Nanobody variants against the molybdopterin synthase sulfur carrier subunit

The starting design is a 115-residue nanobody that sits against the β-strands of the molybdopterin synthase sulfur carrier subunit. Its CDR2 runs alongside one strand, while CDR3 rests on nearby hydrophobic side chains. All structures and binding outcomes described here come from computation, and none has been measured.

Target sequence: MFLHCKLIMNSSGCRSSEVKGNTVRTCDREECVYSRAAFMKSEVLVLYFAKSAELTGIKSETISVQSELSTLQLWQELEKLHPKLSAVRDQVVLAVRQEYVSLGDQRVILRDGDEVAIIPPLSGG

Starting nanobody: QLQLVESGGGLVQAGGSMRLSCAASRNIEDLAMGWHRQAPGKQRELVAKILLEATYYADSVKGRFTISRDNTKNTVYLQMNSLKVEDTAVYYCAARDLLLLEPYWGQGTQVTVSS

Predicted structure:
Amino acid sequence: MFLHCKLIMNSSGCRSSEVKGNTVRTCDREECVYSRAAFMKSEVLVLYFAKSAELTGIKSETISVQSELSTLQLWQELEKLHPKLSAVRDQVVLAVRQEYVSLGDQRVILRDGDEVAIIPPLSGG
Amino acid sequence: QLQLVESGGGLVQAGGSMRLSCAASRNIEDLAMGWHRQAPGKQRELVAKILLEATYYADSVKGRFTISRDNTKNTVYLQMNSLKVEDTAVYYCAARDLLLLEPYWGQGTQVTVSS
């Protein structure tokens, strides 16, 4: 994925460089501001508990996701991989580095090797 | 308490292989187990991690290192192939409870890769 400003640059007046596998362009225009965090991906380990493990058919996996994103965006990436997870969307809580977070517009920053737990509600008690 | 004891380090020539072991004092099946390393003058960095069947590797070691575990022996391993001088470091075993954040560290084992 390219930087946002790449579509407005022509072949002259800009330089391209690479940072951690991302193509970064440096231009004189201030609207082409580099944001490394917005284009970085992190490999994270996802742990599925209870119903979410049943819905996905696995207890854990490693995924690559955008390093900075909302908790809802993170959930949506998991739903793309495991569509049956939508069954628990309204009830699930995530734990990111042992901090419980609700799905929403809250931003999180993920680092390589971080752990994300998918915690549906306890059934029937 | 959880105790971790690393073994298997030593001197090896570049291009060689080495296998590190980390014996835990209790069952590790539900723990996130990992290997970190710290080269002289550098910060400790995550090398590999295993959580159930999922694994993670730092870019610098992908394709060369393999983490595995044997839950019946409460032991985690790091198989290191195609070793480079840059892999020289003290290697630490780490264990963490996924929900309670109880990081435990071993004392470390030195790995020295000579050219």
């Amino acid at each position: 994925m390219f930087l946002h400003c790449k579509l407005i640059m022509n072949s002259s007046g800009c330089r391209s460089s690479e940072v951690k596998g991302n193509t970064v362009r440096t231009c004189d225009r201030e609207e082409c501001v580099y944001s490394r965090a917005a284009f970085m991906k992190s490999e994270v380990l996802v742990l599925y508990f209870a119903k979410s493990a049943e819905l996905t058919g696995i207890k854990s996996e490693t995924i690559s996701v955008q390093s900075e994103l909302s908790t809802l965006q993170l959930w949506q990436e998991l739903e793309k991989l495991h569509p049956k997870l939508s069954a628990v969307r309204d009830q699930v809580v995530l734990a990111v580095r042992q901090e419980y977070v609700s799905l929403g517009d809250q931003r999180v920053i993920l680092r390589d090797g971080d752990e994300v737990a998918i915690i549906p509600p306890l059934s029937g008690g | 308490q959880l105790q971790l004891v690393e073994s298997g380090g030593g001197l090896v020539q570049a291009g060689g292989s080495m296998r590190l072991s980390c014996a835990a004092s209790r069952n590790i099946e539900d723990l996130a187990m990992g290997w970190h390393r710290q080269a002289p003058g550098k910060q400790r960095e995550l090398v590999a991690k295993i959580l159930l069947e999922a694994t993670y590797y730092a870019d610098s070691v992908k394709g060369r290192f393999t983490i595995s575990r044997d839950n019946t022996k409460n032991t985690v391993y790091l198989q290191m192939n195609s070793l480079k001088v840059e892999d020289t470091a003290v290697y630490y075993c780490a264990a963490r409870d996924l929900l309670l954040l109880e990081p435990y560290w071993g004392q470390g084992t030195q790995v020295t890769v000579s050219s």

Residues are numbered sequentially along each chain, not by an antibody scheme. In CDR2, Leu51, Glu53 and Ala54 form backbone hydrogen bonds to target Ser60, and Thr55 forms one to target Thr62. Binder Lys49 makes a salt bridge with target Glu115, and Tyr56 lies against target Glu43, Asp112 and Gly113. From the framework, Lys62 pairs with target Glu43. In CDR3, Leu98 covers target Leu47, and Leu99 covers target Phe49. Each mutant is built on, and compared with, the best design so far, called the template.

The first mutant carries Ala54→Leu in CDR2, where the alanine bonds through its backbone to target Ser60 and nestles against Ser60 and Glu61. Predicted binding comes out far weaker than for the template. The mutant cannot be placed reliably on the target, so its contacts are unknown. Leucine probably needs more room than this close approach allows, and alanine stays.

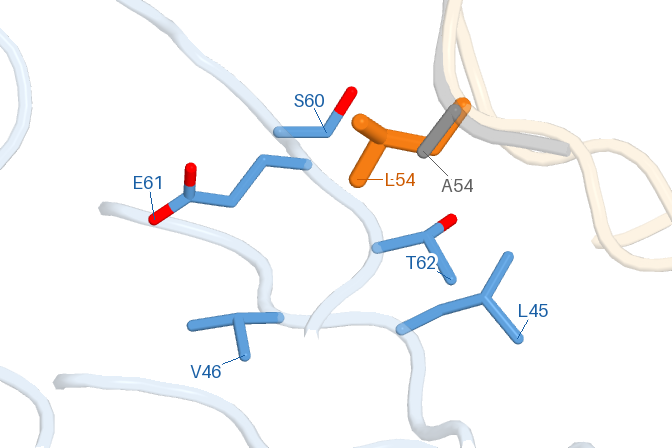
Ala54→Leu overlaid on the template's pose near target Ser60, Glu61 and Thr62, with the old side chain in gray, the new one in orange and target residues in blue. Here and below, any dashes link polar atoms that lie close in one sampled model; the discussion ignores those that don't recur across predictions.

Leu51→Ile changes a CDR2 residue that touches target Leu45 and bonds through its backbone to Ser60. The modelled grip on the target tightens. Isoleucine keeps those contacts and adds target Leu47 and Glu115. Elsewhere, binder Leu98 reaches target Phe49, and binder Asp59 comes close to the like charge of target Asp112. Branching nearer the backbone may fit the Leu45 and Leu47 surface better. This mutant becomes the template.

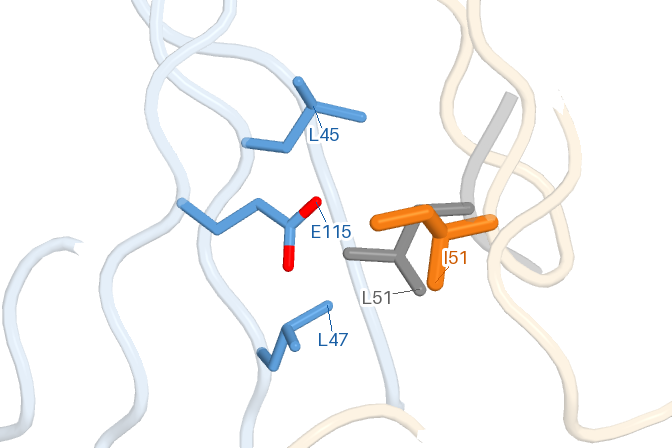
Leu51→Ile with target Leu45, Leu47 and Glu115.

In CDR3, Leu101→Pro replaces a leucine that rests on target Gln98. Predicted affinity goes up. Proline only grazes Gln98, so added contact does not explain the gain. One possibility is that a large hydrophobic side chain is poorly suited to this polar spot. Pro101 joins Ile51 in the template.

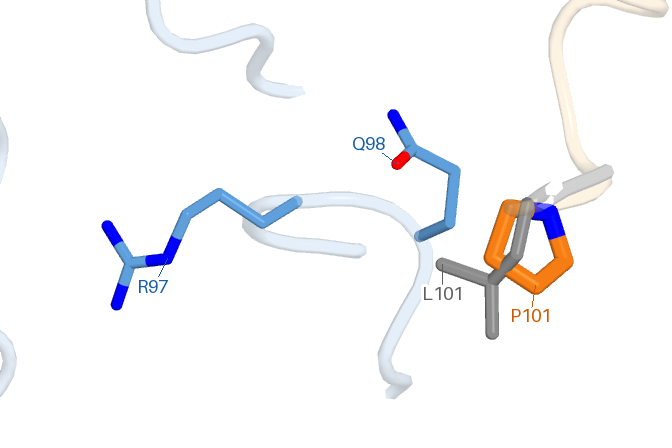
Leu101→Pro beside target Arg97 and Gln98.

Glu53→Arg reverses the charge of a CDR2 residue whose contact is a backbone hydrogen bond to target Ser60. In silico, affinity declines relative to the template. The bond survives, so the direct contacts leave the loss unexplained. A positive charge may be unwelcome near target Lys59. The template keeps its glutamate.

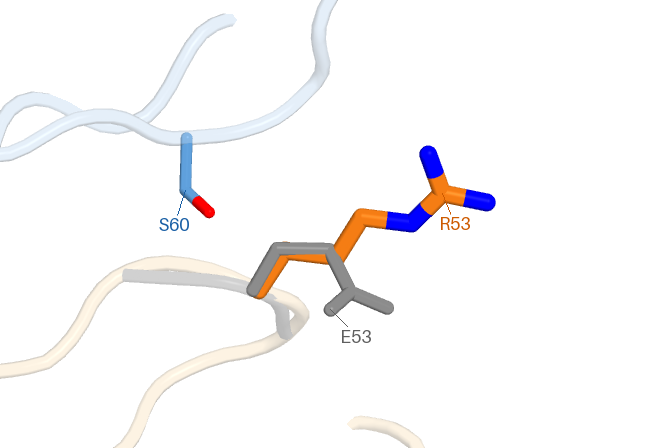
Glu53→Arg next to target Ser60.

Arg96→Gln alters a CDR3 arginine that, in the template, leans on target Gln98 and forms a salt bridge with Glu115. The substitution is predicted to be very harmful to binding. Glutamine still meets Gln98 but cannot supply the ion pair. Binder Leu98 now touches target Glu115, while binder Lys49 leaves target Leu45, and binder Asp59 parts from both target Asp112 and its salt-bridge partner, target Lys20. The missing positive charge beside Glu115 is the likeliest cause.

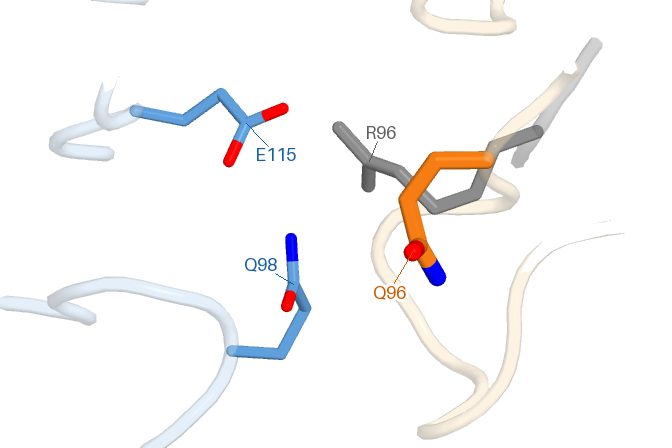
Arg96→Gln with target Gln98 and Glu115.

Leu98→Asn puts an amide in place of the CDR3 leucine lying on target Leu47 and Phe49. All told, the mutant is expected to bind much more weakly. Asparagine makes only glancing contact with target Leu47, Phe49 and Glu115. Its neighbour, binder Leu99, comes away from target Phe49 and Ile119, and the bridge from binder Asp59 to target Lys20 is lost. A polar group here seems to loosen this stretch of the loop from the hydrophobic patch.

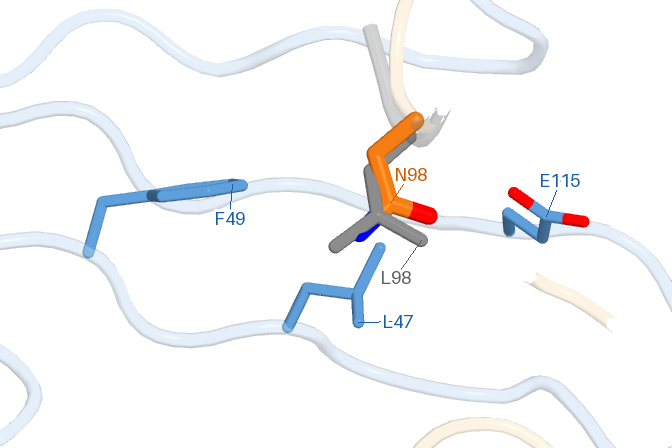
Leu98→Asn among target Leu47, Phe49 and Glu115.

Glu53→Asp shortens the acidic CDR2 residue whose backbone bonds to target Ser60. Computed binding comes out about equal to the template's. The backbone bond remains, though binder Asp59 loses its bridge to target Lys20. Taken with the arginine mutant, this suggests that charge matters more here than exact length. Glu53 is retained.

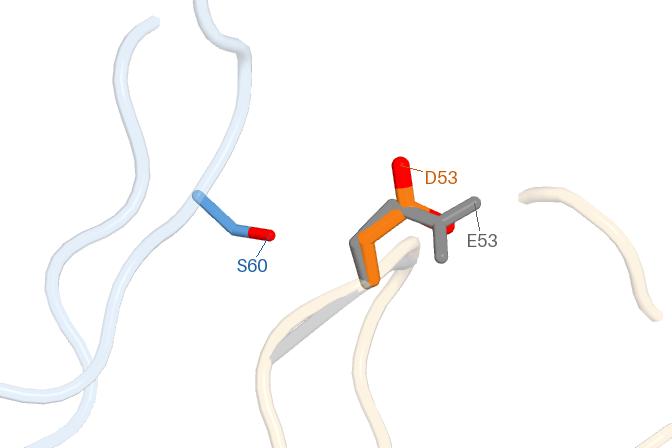
Glu53→Asp next to target Ser60.

Leu98→Phe offers an aromatic ring where the binder's leucine covers target Leu47 and Phe49. The predicted grip loosens. Phenylalanine contacts the same residues, but binder Lys49 loses target Leu45, binder Glu53 loses its bond to target Ser60, and binder Asp59 loses target Lys20. The larger ring may nudge the rest of the nanobody out of position. The penalty is smaller than with asparagine, consistent with a site that wants a hydrophobe of about leucine's size.

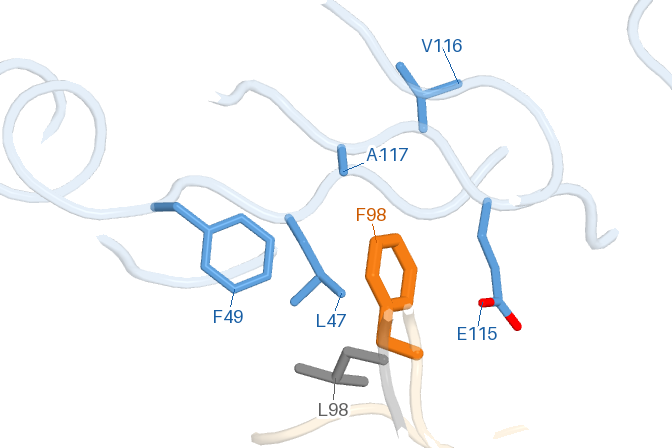
Leu98→Phe with target Leu47, Phe49, Glu115 and Ala117.

Pro101→Gln replaces the CDR3 proline that brushes target Gln98. Predicted affinity stays about the same. Glutamine lies against Gln98 and forms hydrogen bonds to target Glu99 and the backbone of target Arg97, while binder Leu99 loses target Ile119 and binder Asp59 loses target Lys20. The new bonds may only offset those losses and the cost of displacing water. Since glutamine matches proline, the earlier gain may owe more to removing leucine than to stiffening the loop. Pro101 stays.

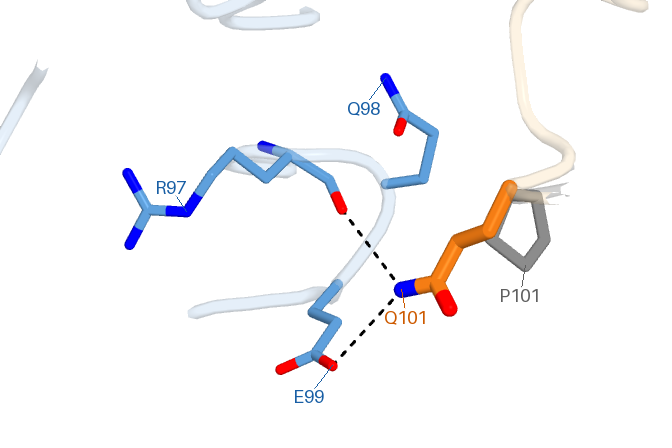
Pro101→Gln beside target Arg97, Gln98 and Glu99.

Leu100→Phe enlarges a CDR3 residue in light contact with target Gln98. In silico, affinity is on par with the template's. The ring also just skims Gln98, and the bridge between binder Asp59 and target Lys20 drops out. The extra bulk apparently finds no surface to cover, and it is not carried forward.

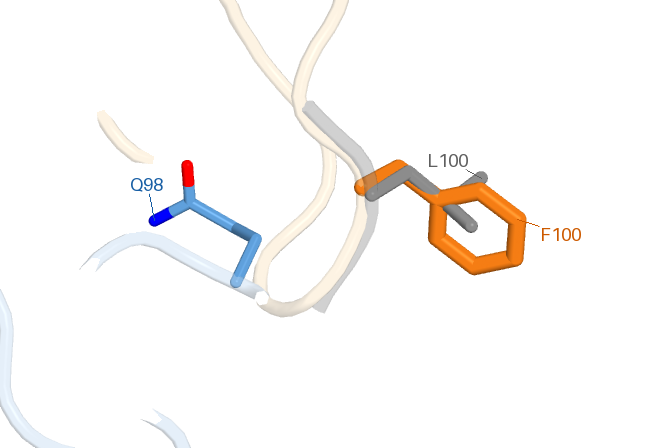
Leu100→Phe near target Gln98.

Leu52→Glu introduces an acid where the template's CDR2 leucine rests on target Lys59 and Ser60. For predicted binding, the substitution is inconsequential. Glutamate touches Lys59 without forming a salt bridge and no longer rests on Ser60. Binder Glu53 loses its bond to that serine, and binder Asp59 its bridge to target Lys20. Simply placing an opposite charge near the lysine seems to earn nothing.

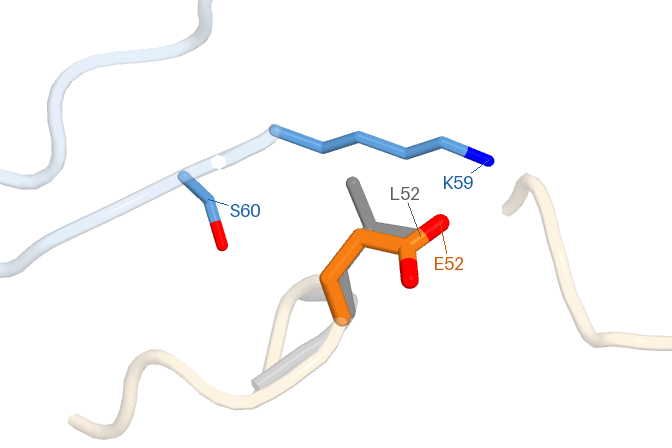
Leu52→Glu with target Lys59 and Ser60.

Leu52→Thr puts a small hydroxyl-bearing residue in place of the same leucine against target Lys59 and Ser60. Overall, the mutant is expected to bind much as the template does. Threonine keeps the Lys59 contact and forms a hydrogen bond to Ser60, while binder Asp59 again parts from target Lys20. The polar bond may make up for the smaller contact surface.

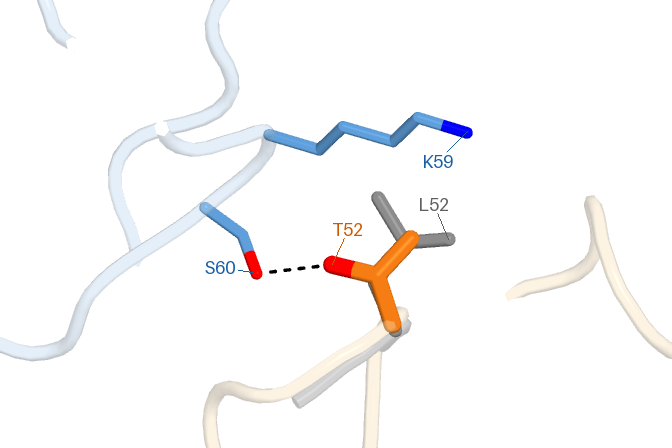
Leu52→Thr beside target Lys59 and Ser60.

Leu99→Met changes the CDR3 leucine that covers target Phe49 and Ile119 in the template. Modelled binding comes out roughly level. Methionine holds those contacts and extends to target Tyr100. Either hydrophobe appears adequate, with the longer reach perhaps offset by the cost of ordering a flexible chain. Leu99 remains.

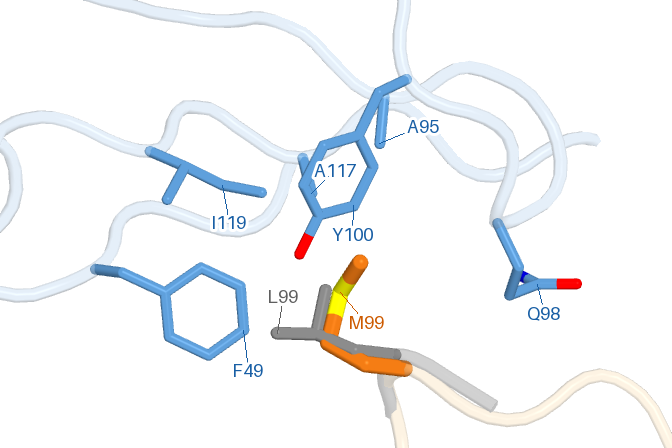
Leu99→Met among target Phe49, Tyr100 and Ile119.

Leu52→Asp places a short acid where the binder's leucine meets target Lys59 and Ser60. The computed grip neither tightens nor loosens. Aspartate touches Lys59 and forms a hydrogen bond to Ser60, but binder Glu53 gives up its backbone bond to that serine. As with glutamate and threonine, the tolerance suggests a partly exposed site, and the template is unchanged.

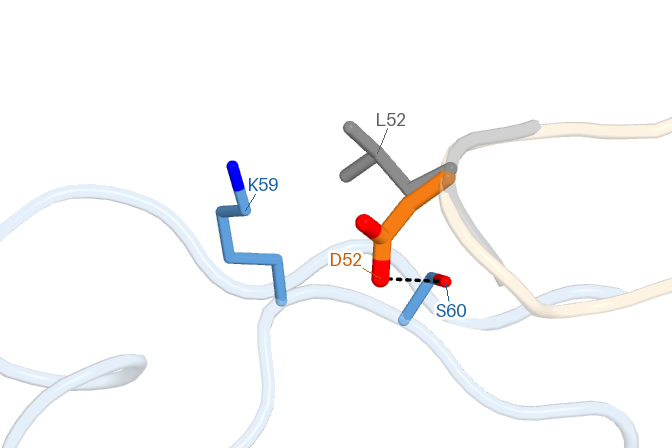
Leu52→Asp with target Lys59 and Ser60.

Ile51→Val trims the CDR2 residue that contacts target Leu45, Leu47 and Glu115 and bonds through its backbone to Ser60. Predicted affinity is essentially unchanged. Valine keeps all of these except Glu115, and binder Glu53 gains a hydrogen bond to the backbone of target Lys59. This supports the idea that β-branching and contact with the target's leucines matter more than reaching Glu115. Ile51 stays.

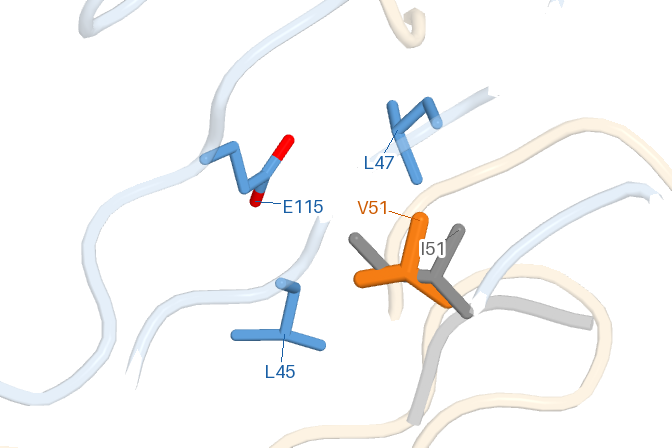
Ile51→Val with target Leu45, Leu47 and Glu115.

Lys49→Tyr replaces a CDR2 lysine that lies on target Leu45, donates a hydrogen bond to the backbone of Gly113 and pairs with Glu115. In silico, affinity falls far below the template's. No dependable binding arrangement emerges to show new contacts. Tyrosine lacks the charge for the salt bridge, and its rigid ring probably fits poorly where the slender lysine lies.

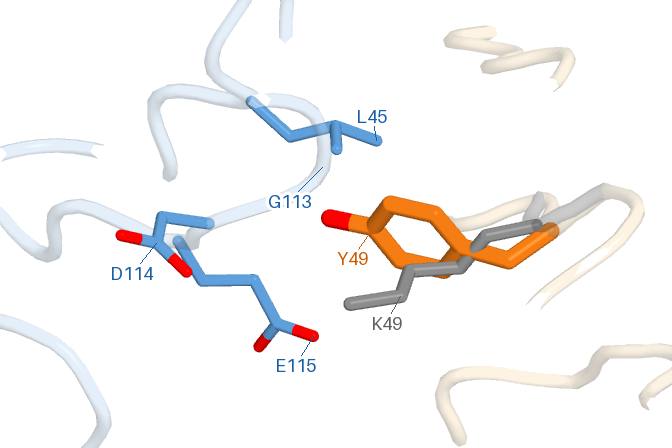
Lys49→Tyr overlaid on the template's pose, with target Leu45, Gly113, Asp114 and Glu115.

Leu100→Thr makes the CDR3 residue that skims target Gln98 smaller and more polar. The substitution has no appreciable effect on predicted binding. Threonine likewise hardly meets Gln98, although binder Glu53 now rests on target Ser60 and gains hydrogen bonds to the backbones of Lys59 and Ser60. With phenylalanine also neutral, the side chain at binder position 100 seems to contribute little. Leucine is kept.

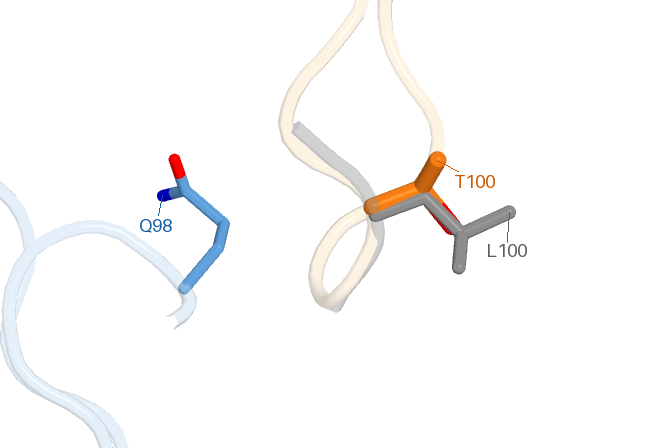
Leu100→Thr near target Gln98.

Tyr56→Lys puts a positive charge where the CDR2 tyrosine spans target Glu43, Leu45, Asp112 and Gly113. All told, the mutant is predicted to bind far more weakly. Its position on the target is too uncertain to assign contacts. Despite the acidic neighbours, the site probably depends on the broad face of the ring, which a thin, flexible lysine cannot replace.

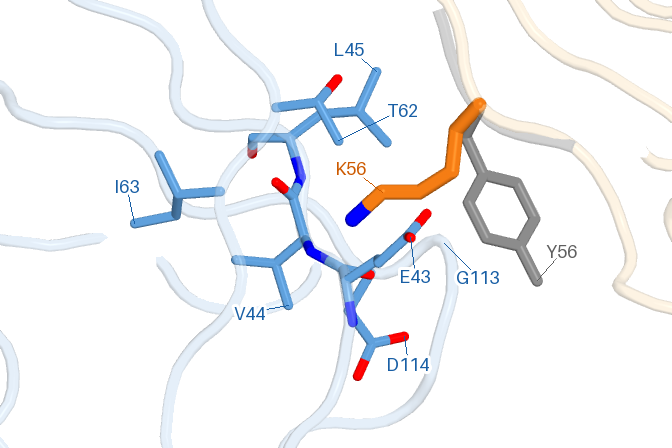
Tyr56→Lys overlaid on the template's pose, with target Glu43, Leu45, Thr62 and Gly113.

Leu52→Tyr brings an aromatic ring to the CDR2 position where leucine rests on target Lys59 and Ser60. Predicted binding comes out stronger than for the template. Tyrosine touches the same residues, so the contacts alone do not explain the gain, though its flat ring may cover the lysine's aliphatic stem more fully than the other side chains tried. The bridge from binder Asp59 to target Lys20 is lost once more. Tyr52 is carried forward.

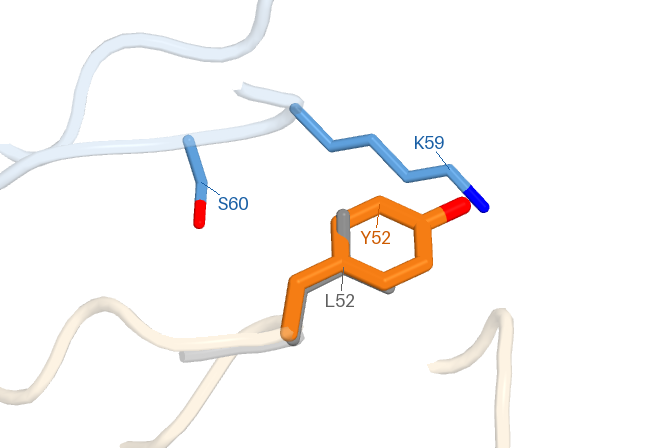
Leu52→Tyr with target Lys59 and Ser60.

The best design of the series combines Leu51→Ile, Leu52→Tyr and Leu101→Pro. Its predicted binding is far better than that of the starting design, and its interface is modelled with confidence.

Final nanobody: QLQLVESGGGLVQAGGSMRLSCAASRNIEDLAMGWHRQAPGKQRELVAKIIYEATYYADSVKGRFTISRDNTKNTVYLQMNSLKVEDTAVYYCAARDLLLPEPYWGQGTQVTVSS

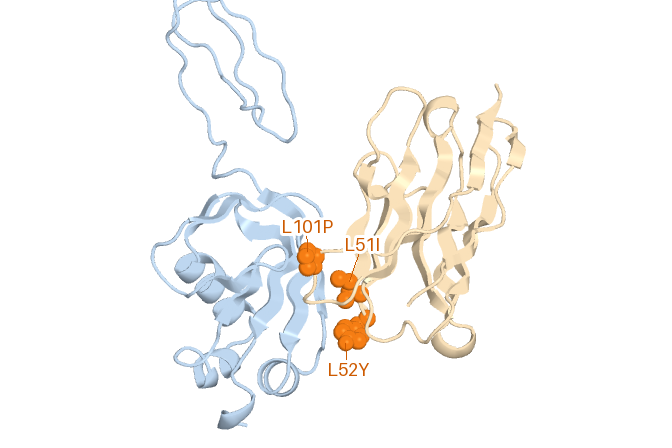
The whole final complex, with the target in pale blue, the binder in pale orange and binder side chains Ile51, Tyr52 and Pro101 as orange spheres.

For this target, the predictions favor a binder whose CDR2 backbone lies close along target Ser60 to Thr62, with a small residue at binder position 54. They favor positive charges at binder Lys49 and Arg96, both paired with target Glu115, and the ring of binder Tyr56 across target Glu43, Leu45, Asp112 and Gly113. The target's hydrophobic surface of Leu45, Leu47, Phe49 and Ile119 is best served by isoleucine or valine at binder position 51, leucine at 98, and leucine or methionine at 99.

There is more freedom elsewhere in the binder. Position 52 accepts several side chains but does best with tyrosine, 53 takes either acid, 101 prefers proline or glutamine to leucine, and 100 is indifferent among those tried. The salt bridge from binder Asp59 to target Lys20 appears dispensable. The changes to avoid, by these predictions, are added bulk at 54, loss of the positive residue at 49 or 96, lysine at 56 and asparagine at 98, followed by the less costly phenylalanine at 98 and arginine at 53.